Student: One residue on this target catches my eye: a phenylalanine on a helix, offering a greasy ring to a binder while charged side chains sit close by. The target is a GINS subunit domain-containing protein from Thermogladius, and the binder is a minibinder of 81 residues. Here are the two starting sequences.
Target: MIVVWARMLFELVFGRVMEFLKRDFEEDSVKIEVYKDGLRLTTFEGVLELVKGGEYTVPRWLADLLAKKGYVKIKDARIPVESLSVLAYNEETAYSKPLTNKLKGFFYMTMFKARRDLTEEAKTTGDLSKFEELKKIEDAMDSLLKSRVRKLVNYSLLPDVQQDVEEKLSEEEKYLLKTLRAIVALWKKKVGE
Starting binder: MELTNAELQQIVNEALEERVRLAINSFAAAREVVPEVAALKREAGVDLSDLVRDAERIHRRMGRRAGRQPRAFREVLRAQR

In silico complex, binder last:
């Protein structure tokens, strides 16, 4: 009985819902700058006519495909190291207080993808400055993640989540908080039996 | 070296087909979870309905994107057969 419930919660947490979030991340809109004229592509949204130097909004899966082929540049693909460090500092210095930063969209998947892309770039070019940037990114990511998760665990103990808290959560954090609350509720029921 | 527009379109069409398959599979996967969540509530008193509603909402969002296929997209898929 308990093994069945733990397995079902695990499948919800790590299987299906995280796959849905990943699909949504891939379908999320991003901006591209086009390098080449004469591109006319049929997509879900109709025909895209892409002009060199133009900026367009397309799904991430399409942006990645075109960027890999050298046709476009994805704009705002990274969170600058300085911005990430400020987020980490702000959240850490307010450690025992409510969430400080408002994180948008798929903040964590974007951040981890940017790290992977920079890692590959650093390996390909051998550029030492990129490895130095990676270290700063990792440190800021670790600090921010620890601070945010600790606060979400605290919120998971409350009977309700207020709207001002939900407005500050990334999509990944909204799911994590709901999962944590479900785990605590299940444990309370089982320990009281 | 450089792809013609038709060759690039073919690569995009393969990716579009994959997006459709992913949406269909995600829809099927979401439906598999609903009965098990209901069984948990019935047998163990654990209410995970908020998680199920969120998963269903995300799934419907993906299904809406797949269902908005343009006529040209369907014709390209048919032509690739």
């Amino acid at each position: 009985m308990i093994v069945v419930w733990a397995r079902m919660l695990f499948e919800l947490v790590f299987g299906r819902v995280m796959e849905f979030l990943k699909r949504d991340f891939e379908e999320d809109s991003v901006k591209i700058e086009v390098y080449k004229d004469g591109l006319r592509l049929t997509t879900f949204e109709g025909v895209l006519e892409l002009v060199k130097g133009g900026e367009y909004t397309v799904p991430r899966w399409l942006a990645d495909l075109l960027a890999k082929k050298g046709y476009v540049k994805i704009k705002d693909a990274r969170i600058p190291v300085e911005s990430l460090s400020v987020l980490a500092y702000n959240e850490e210095t307010a450690y025992s207080k409510p969430l400080t930063n408002k994180l948008k969209g798929f903040f964590y998947m974007t951040m981890f993808k940017a790290r992977r892309d920079l890692t590959e770039e650093a390996k390909t070019t051998g550029d030492l400055s990129k490895f130095e940037e990676l270290k700063k990114i990792e440190d800021a990511m670790d600090s921010l993640l620890k601070s945010r998760v600790r606060k979400l665990v605290n919120y998971s103990l409350l009977p309700d989540v207020q709207q001002d808290v939900e407005e500050k959560l990334s999509e990944e954090e909204k799911y994590l908080l709901k999962t944590l609350r479900a785990i605590v509720a299940l444990w309370k029921k089982k320990v009281g039996e | 070296m450089e792809l013609t527009n038709a060759e690039l379109q073919q690569i995009v069409n393969e990716a579009l087909e994959e997006r459709v398959r992913l949406a269909i599979n995600s829809f099927a996967a979401a439906r598999e979870v609903v009965p098990e969540v209901a069984a948990l509530k019935r047998e163990a008193g654990v209410d995970l309905s908020d998680l199920v509603r969120d998963a269903e909402r995300i799934h419907r969002r993906m299904g809406r994107r797949a269902g908005r296929q343009p006529r040209a997209f369907r014709e390209v898929l048919r032509a690739q057969r």

Tutor: That phenylalanine is the target's F20. Near it lie the target's R16, R23 and D24. Further along are two tryptophans, W5 and W61, and an edge strand with L41, T42, T43 and F44 around it. The binder covers this surface with two helices joined by a loop. At the start, the binder's S26, A30, A55 and I58 all touch F20, while its L8, V12 and L16 line the strand side.

Student: How solid is the evidence?

Tutor: The structures are computed models, and every change in binding is a prediction, not a measurement. Whether any of these designs really binds is unknown. Each trial is compared with the current lead, which at first is the starting binder.

Student: Then take A44, near the end of the binder's helix 1. If A44→R went into the binder, would the complex be more or less stable?

Tutor: Less stable, by prediction, so the starting binder remains the current lead. A44 is a small side chain resting against the target's W5. R44 still touches W5, and its backbone gains an H-bond to the target's K189. But its positive charge now sits close to the target's K190, and that repulsion is a likely reason for the loss.

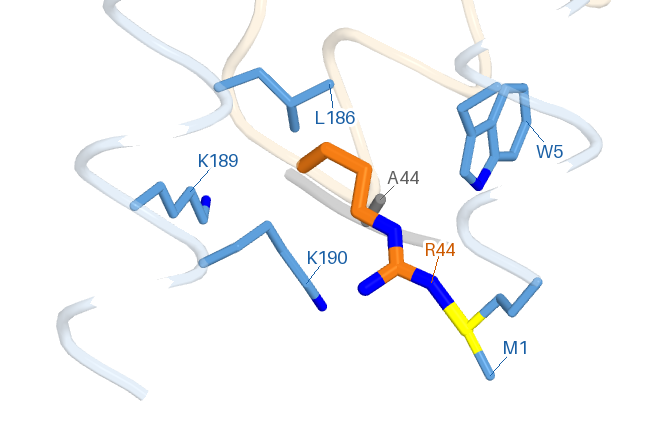
A44→R on the binder, old side chain gray and new one orange, with the target's M1, W5, L186, K189 and K190 in blue. Throughout, dashed lines are the polar contacts of just the one model drawn; a bond that most other predictions lack is treated as absent in the text.

Student: Next is A55, on helix 2, facing F20. Is A55→D deleterious to binding?

Tutor: No, it is predicted to be neutral, and the mutation is not carried forward. A55 touches the target's F20, and so does D55. An acid gains little from a greasy ring, yet the contact survives. The binder's E43 also picks up a contact with W5. Nothing here points clearly either way.

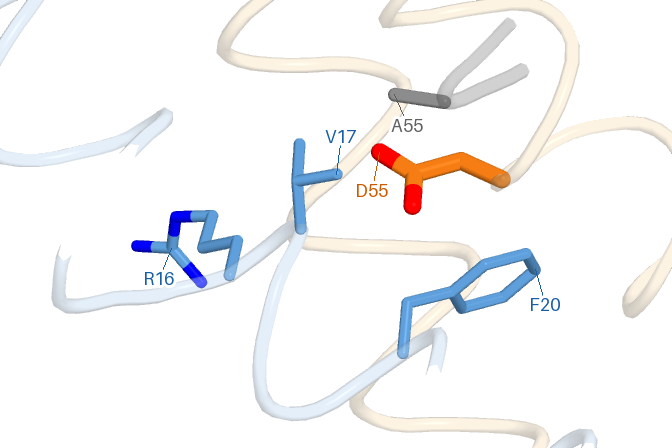
A55→D on the binder, beside the target's R16, V17 and F20.

Student: Now two mutations together: L16→M in the middle of helix 1 and L51→Y at the start of helix 2. Would the pair be a step backward?

Tutor: No, a step forward in the predictions, and the pair becomes the current lead. M16 keeps all the contacts of L16, with the target's T43, F44 and W61. L51 is only near the target's Y175, whereas Y51 lies against V17. The larger aromatic side chain may simply cover more surface, but the two mutations came together, so neither can claim the gain.

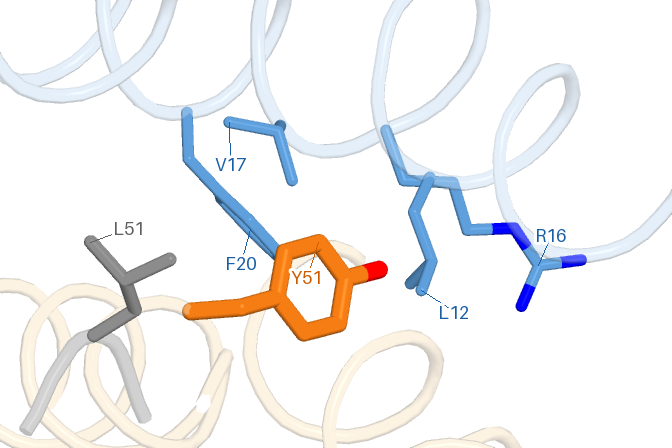
L51→Y on the binder, with the old binder laid onto the new pose, near the target's L12, R16, V17 and F20.

Student: R65 is on helix 2, by the target's acidic patch. Would the R65→K variant be preferred over the current lead?

Tutor: No; neither is predicted to bind better, and R65 stays. In the current lead, R65 forms salt bridges with the target's E27 and E45 and also touches F44. K65 keeps the salt bridge with E27 and adds an H-bond to that residue's backbone, but lets go of E45 and F44. Both side chains are positive, which probably explains why the swap is tolerated.

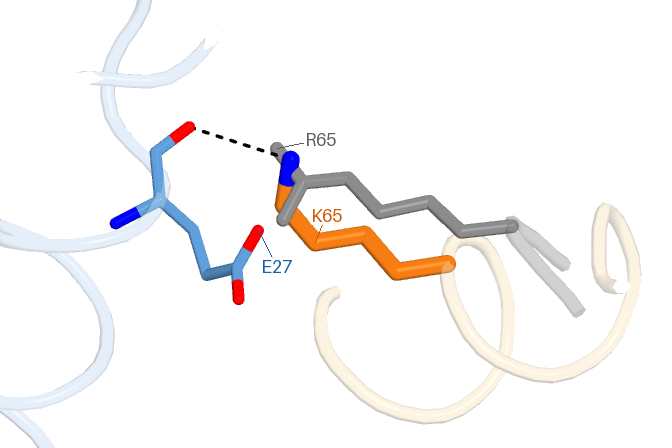
R65→K on the binder, with the old binder laid onto the new pose, at the target's E27.

Student: Another pair: V33→K on helix 1, and Y51→R at the newly changed position on helix 2. More stable or less?

Tutor: Far less stable, according to the prediction, so V33 and Y51 both stay. V33 rests against the target's L12 and R16; K33 holds no lasting contact. R51 leaves V17 but gains a salt bridge with D24, an H-bond to Y175 and a contact with F20. Those gains evidently don't rescue the pair. Placing a positive charge near R16 in exchange for a greasy contact is a plausible cost, though the trial can't separate the two mutations.

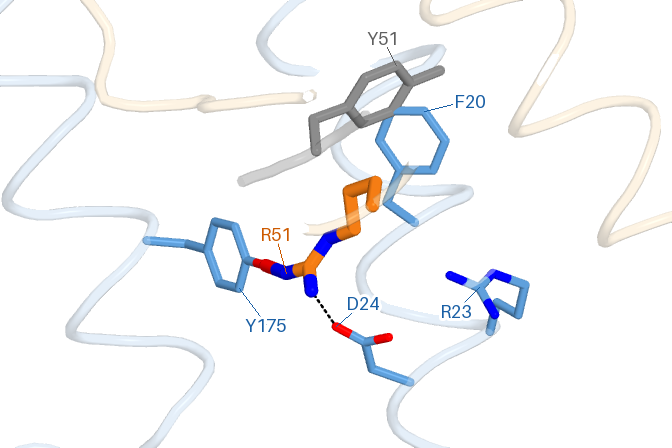
Y51→R on the binder, with the old binder laid onto the new pose, near the target's F20, R23, D24 and Y175.

Student: S26 is on helix 1, between F20 and R23. Is S26→D deleterious?

Tutor: No; it is predicted to be advantageous, and D26 joins the current lead. S26 touches only the target's F20. D26 keeps that contact and adds a salt bridge with R23. With a single mutation, the inference is fairly direct: a negative charge suits the positive R23, where serine has none to offer.

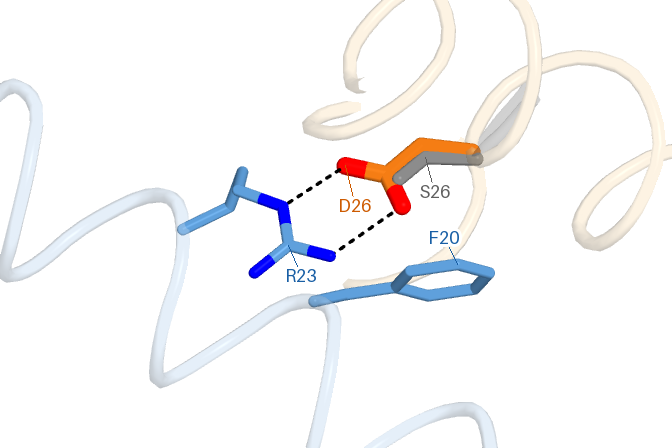
S26→D on the binder, facing the target's F20 and R23.

Student: Two more on helix 1: A15→K, facing W61, and L40→G, near the far end. Would they be a step backward?

Tutor: Yes, predicted binding worsens, and neither is kept. K15 still touches the target's W61, as A15 did. L40 rests against the target's L9, while G40 is merely near W5. Glycine has no side chain to fill a greasy site, so that lost contact may matter, but the cost can't be divided between the two.

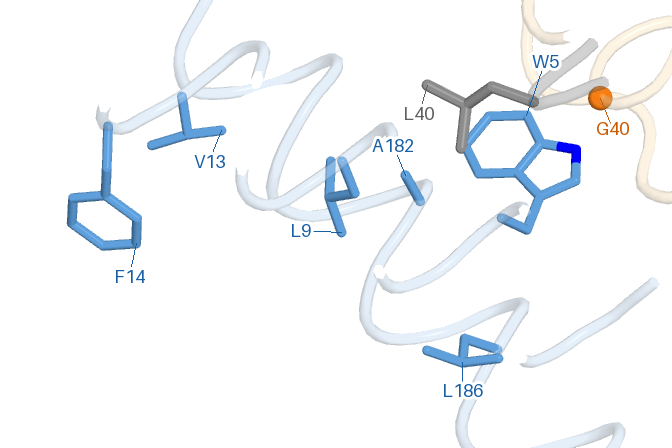
L40→G on the binder, with the target's W5, L9, V13, F14, A182 and L186.

Student: I58 is on helix 2, facing the helix that carries F20. Would the I58→Y variant be preferred over the current lead?

Tutor: Yes, it is predicted to bind better, and Y58 is carried forward. In the current lead I58 is only close to the target's D24. Y58 reaches V17 and L21, and the binder shifts in its seat: its V37 now meets V13 and its L40 meets W5. A bigger aromatic side chain covering greasy surface is a reasonable explanation, though the shift may contribute too.

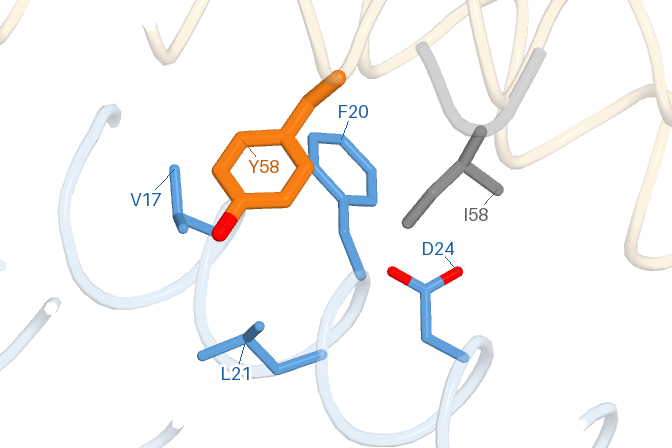
I58→Y on the binder, with the old binder laid onto the new pose, near the target's V17, F20, L21 and D24.

Student: Next, V33→L on helix 1 with V46→A in the loop. More stable or less?

Tutor: Less stable, as modelled, so both valines stay. L33 touches more than V33 did, adding the target's L12 and V13 to R16 and F20. A46 gives up A185 and K189 for A182 alone. The pose shifts, and the binder's V37 loses V13. More contacts at one position don't guarantee a better complex, and the smaller A46 may be part of the cost, but the pair hides each one's share.

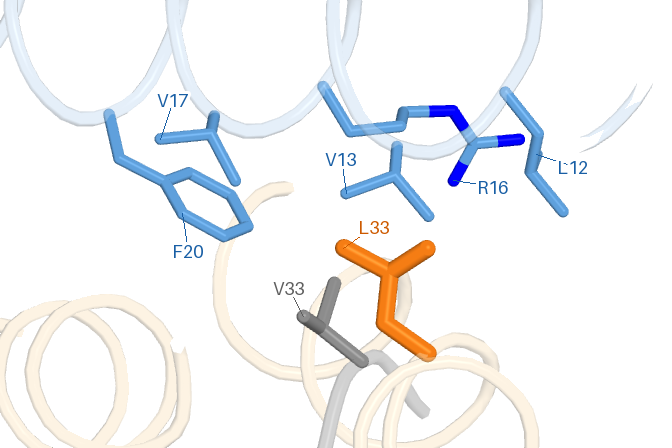
V33→L on the binder, with the target's L12, V13, R16, V17 and F20.

Student: F73 lies on helix 2, against the target's F44. Is F73→I deleterious?

Tutor: Yes, it is predicted to be deleterious, and F73 stays. I73 still touches F44, so the contact is not lost outright. Isoleucine is greasy but lacks the aromatic ring, which may make it a poorer partner for F44. Elsewhere, the binder's V37 loses V13 and its Y51 loses an H-bond to Y175.

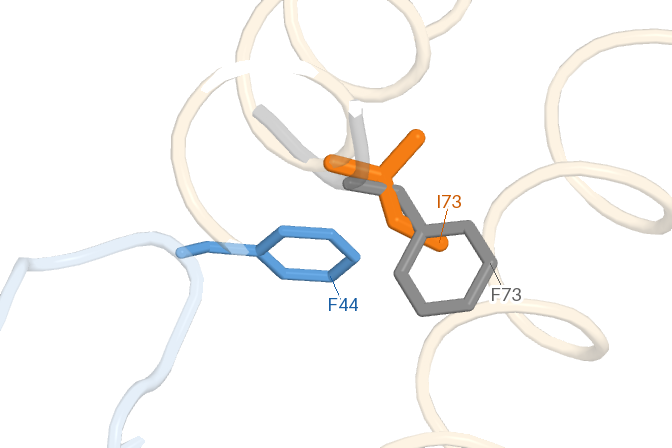
F73→I on the binder, against the target's F44.

Student: What about A30→L, on helix 1 at F20, together with A72→I on helix 2? A step backward?

Tutor: Yes, binding is expected to worsen, and both alanines remain. L30 touches the target's F20 just as A30 did. I72 loses the contact A72 had with F44, and the binder's D26 no longer rests against R23. The added bulk may fit poorly, but which mutation does the harm is unresolved.

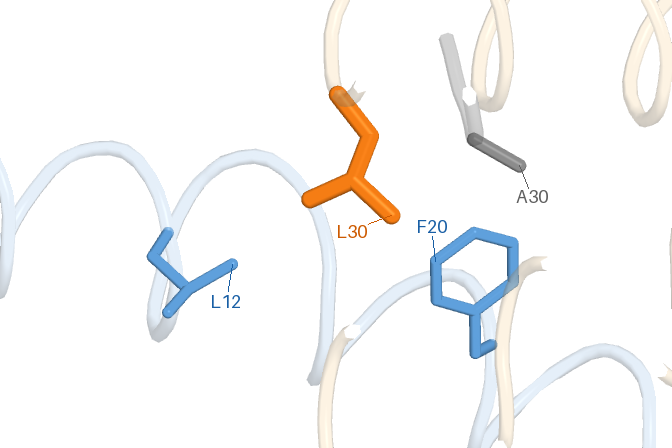
A30→L on the binder, with the old binder laid onto the new pose, near the target's L12 and F20.

Student: Suppose M16 goes back to leucine, M16→L, along with V33→L. Would that variant be preferred over the current lead?

Tutor: No; the current lead is predicted to bind better and stays in place. L16 touches the same target residues as M16: T43, F44 and W61. L33 again adds L12 and V13. The pose shifts, V37 loses V13 and L40 loses W5. The direct contacts don't explain the drop, and the two mutations can't be told apart.

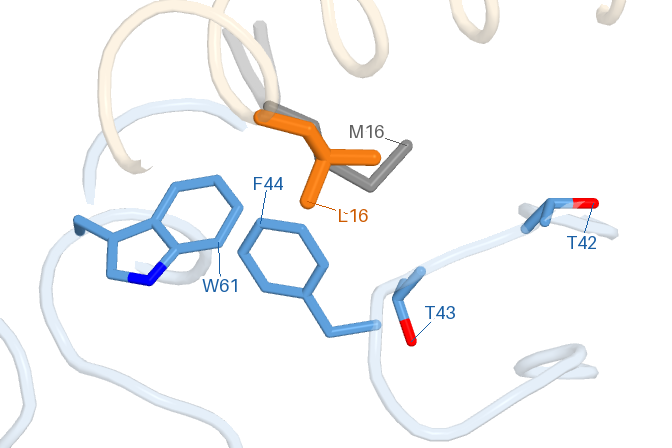
M16→L on the binder, with the target's T42, T43, F44 and W61.

Student: R68 is on helix 2, opposite E45. With R68→Q, is the complex more or less stable?

Tutor: About equally stable, the prediction says, and R68 is retained. R68 forms a salt bridge with the target's E45; Q68 carries no charge and keeps no lasting contact. That salt bridge seems to contribute little overall, perhaps because it trades against contact with water.

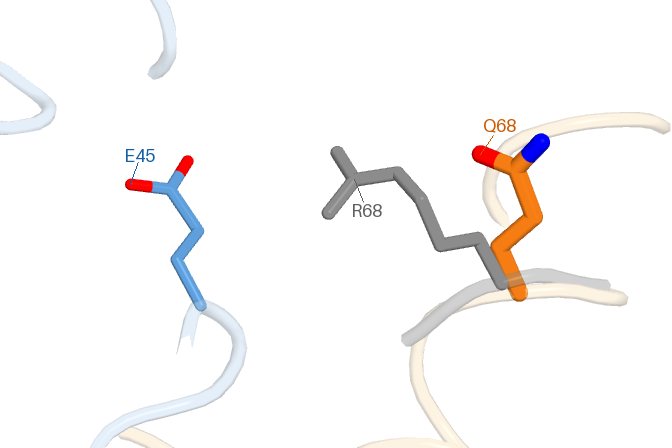
R68→Q on the binder, facing the target's E45.

Student: Now A44→S at the end of helix 1, with V46→A in the loop. Deleterious?

Tutor: Yes, deleterious by prediction, so neither is adopted. S44 keeps A44's contact with the target's L186 and adds A182. A46 again swaps A185 and K189 for A182. The pose shifts and L40 loses W5. Trimming valine to alanine removes greasy surface, a possible cause, but serine's part remains unknown.

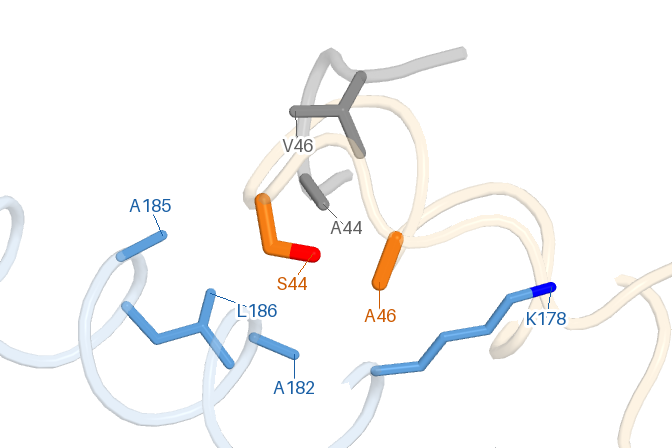
A44→S and V46→A on the binder, with the old binder laid onto the new pose, near the target's K178, A182, A185 and L186.

Student: Back to A30, in the body of helix 1. Would A30→P be a step backward?

Tutor: Yes, predicted binding worsens by a large margin, and A30 stays. A30 touches the target's F20; P30 has no steady contact. The binder's D26 and V33 also lose their contacts with R23 and R16. Proline disturbs a helix when placed inside one, which likely accounts for much of this.

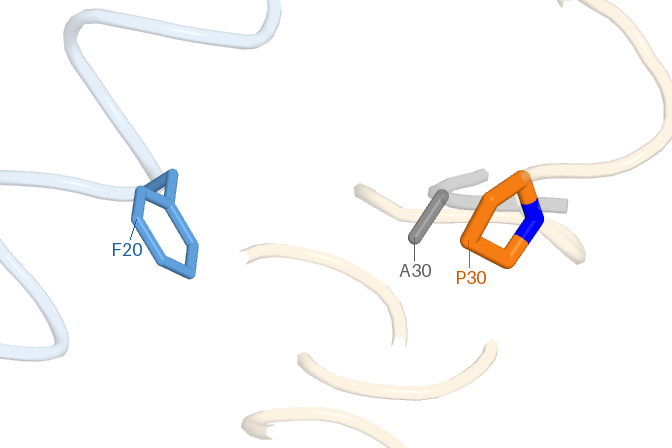
A30→P on the binder, at the target's F20.

Student: E2 is in the loop before helix 1. Would the E2→Q variant be preferred over the current lead?

Tutor: No; neither is predicted to bind better, and E2 stays. The starting binder has a salt bridge from E2 to the target's K36, but in the current lead E2 is only near K36 and Y71. Q2 makes no lasting contact. With so little held there, removing the charge probably costs little.

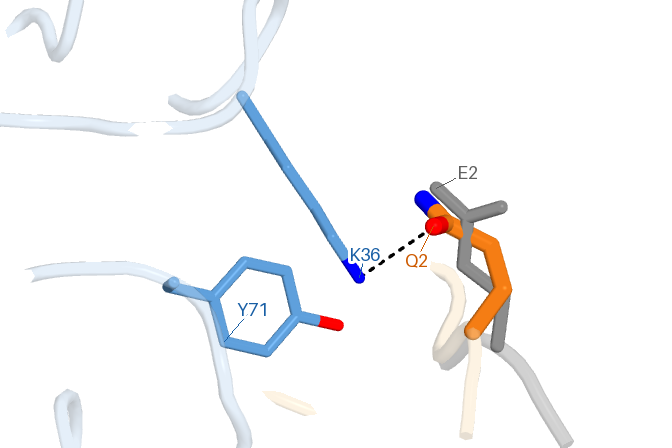
E2→Q on the binder, near the target's K36 and Y71.

Student: L22 sits on helix 1 over R23. If L22→I went in, would stability change?

Tutor: Hardly; the two complexes are predicted to be about equally stable, and L22 is kept. Both side chains rest against the target's R23. They are equally greasy and the same size, which fits the neutral result, even though V37 loses V13 and E43 loses W5.

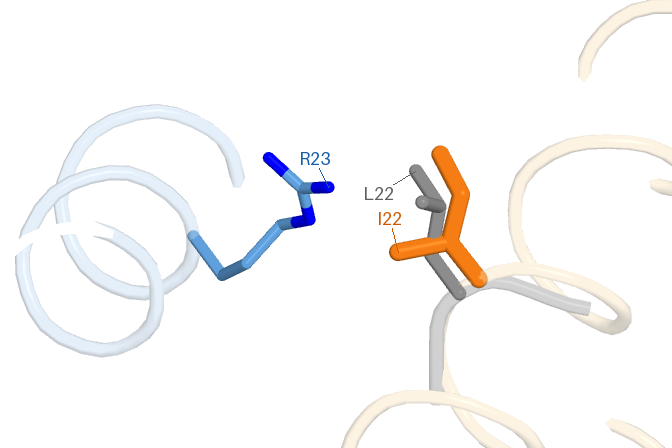
L22→I on the binder, against the target's R23.

Student: And D26→Y, at the position that was serine at the start? Is it deleterious?

Tutor: Yes, it is predicted to be deleterious, and D26 stays. Y26 touches both F20 and R23 of the target, but the salt bridge with R23 is gone. The pose shifts, and the binder's A29 and A30 lose F20. Losing the charge pairing is the likeliest reason.

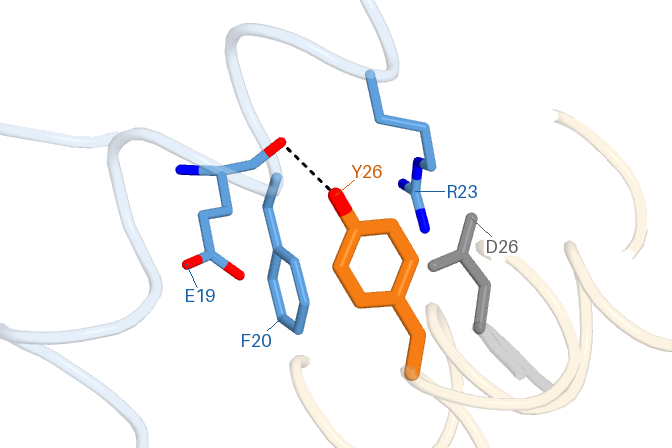
D26→Y on the binder, with the target's E19, F20 and R23.

Student: So which design comes out on top?

Tutor: The one carrying L16→M, L51→Y, S26→D and I58→Y. It is predicted to bind far better than the starting binder, and its modelled pose is a confident one.
Final binder: MELTNAELQQIVNEAMEERVRLAINDFAAAREVVPEVAALKREAGVDLSDYVRDAERYHRRMGRRAGRQPRAFREVLRAQR

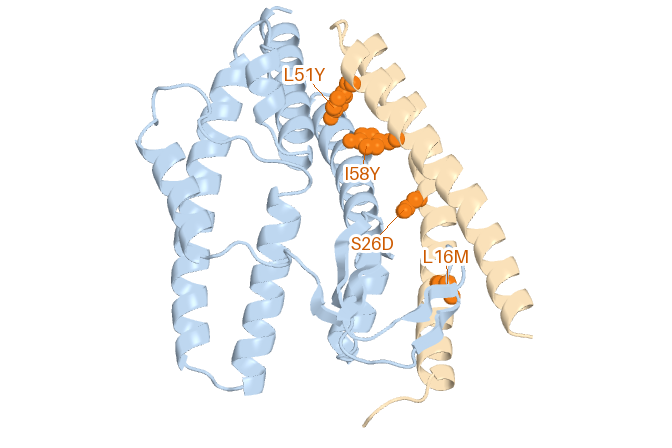
The whole final complex, target pale blue and binder pale orange, with the side chains that differ from the start as orange spheres.

Student: What does this target want from a binder?

Tutor: The predictions favor an acid at binder position 26, where it pairs with the target's R23; serine and tyrosine both fare worse there. They favor tyrosine at 58, against V17 and L21. Tyrosine at 51 also looks good, meeting L9, V13 and Y175 in the final model, but it was only ever changed alongside another position, as was methionine at 16.

Aromatic F73 suits the target's F44 better than isoleucine does. At F20, a small A30 is favored, and proline there is best avoided. V33, L40 and V46 are best left greasy and unchanged, though every trial of them was paired. Keep A44 small and uncharged, since arginine there meets the target's lysines.

Other places are forgiving: 2, 22, 55, 65 and 68 each accepted the one change tried, with little predicted effect. A salt bridge is therefore not valuable merely because it can form, and extra contacts don't ensure tighter predicted binding.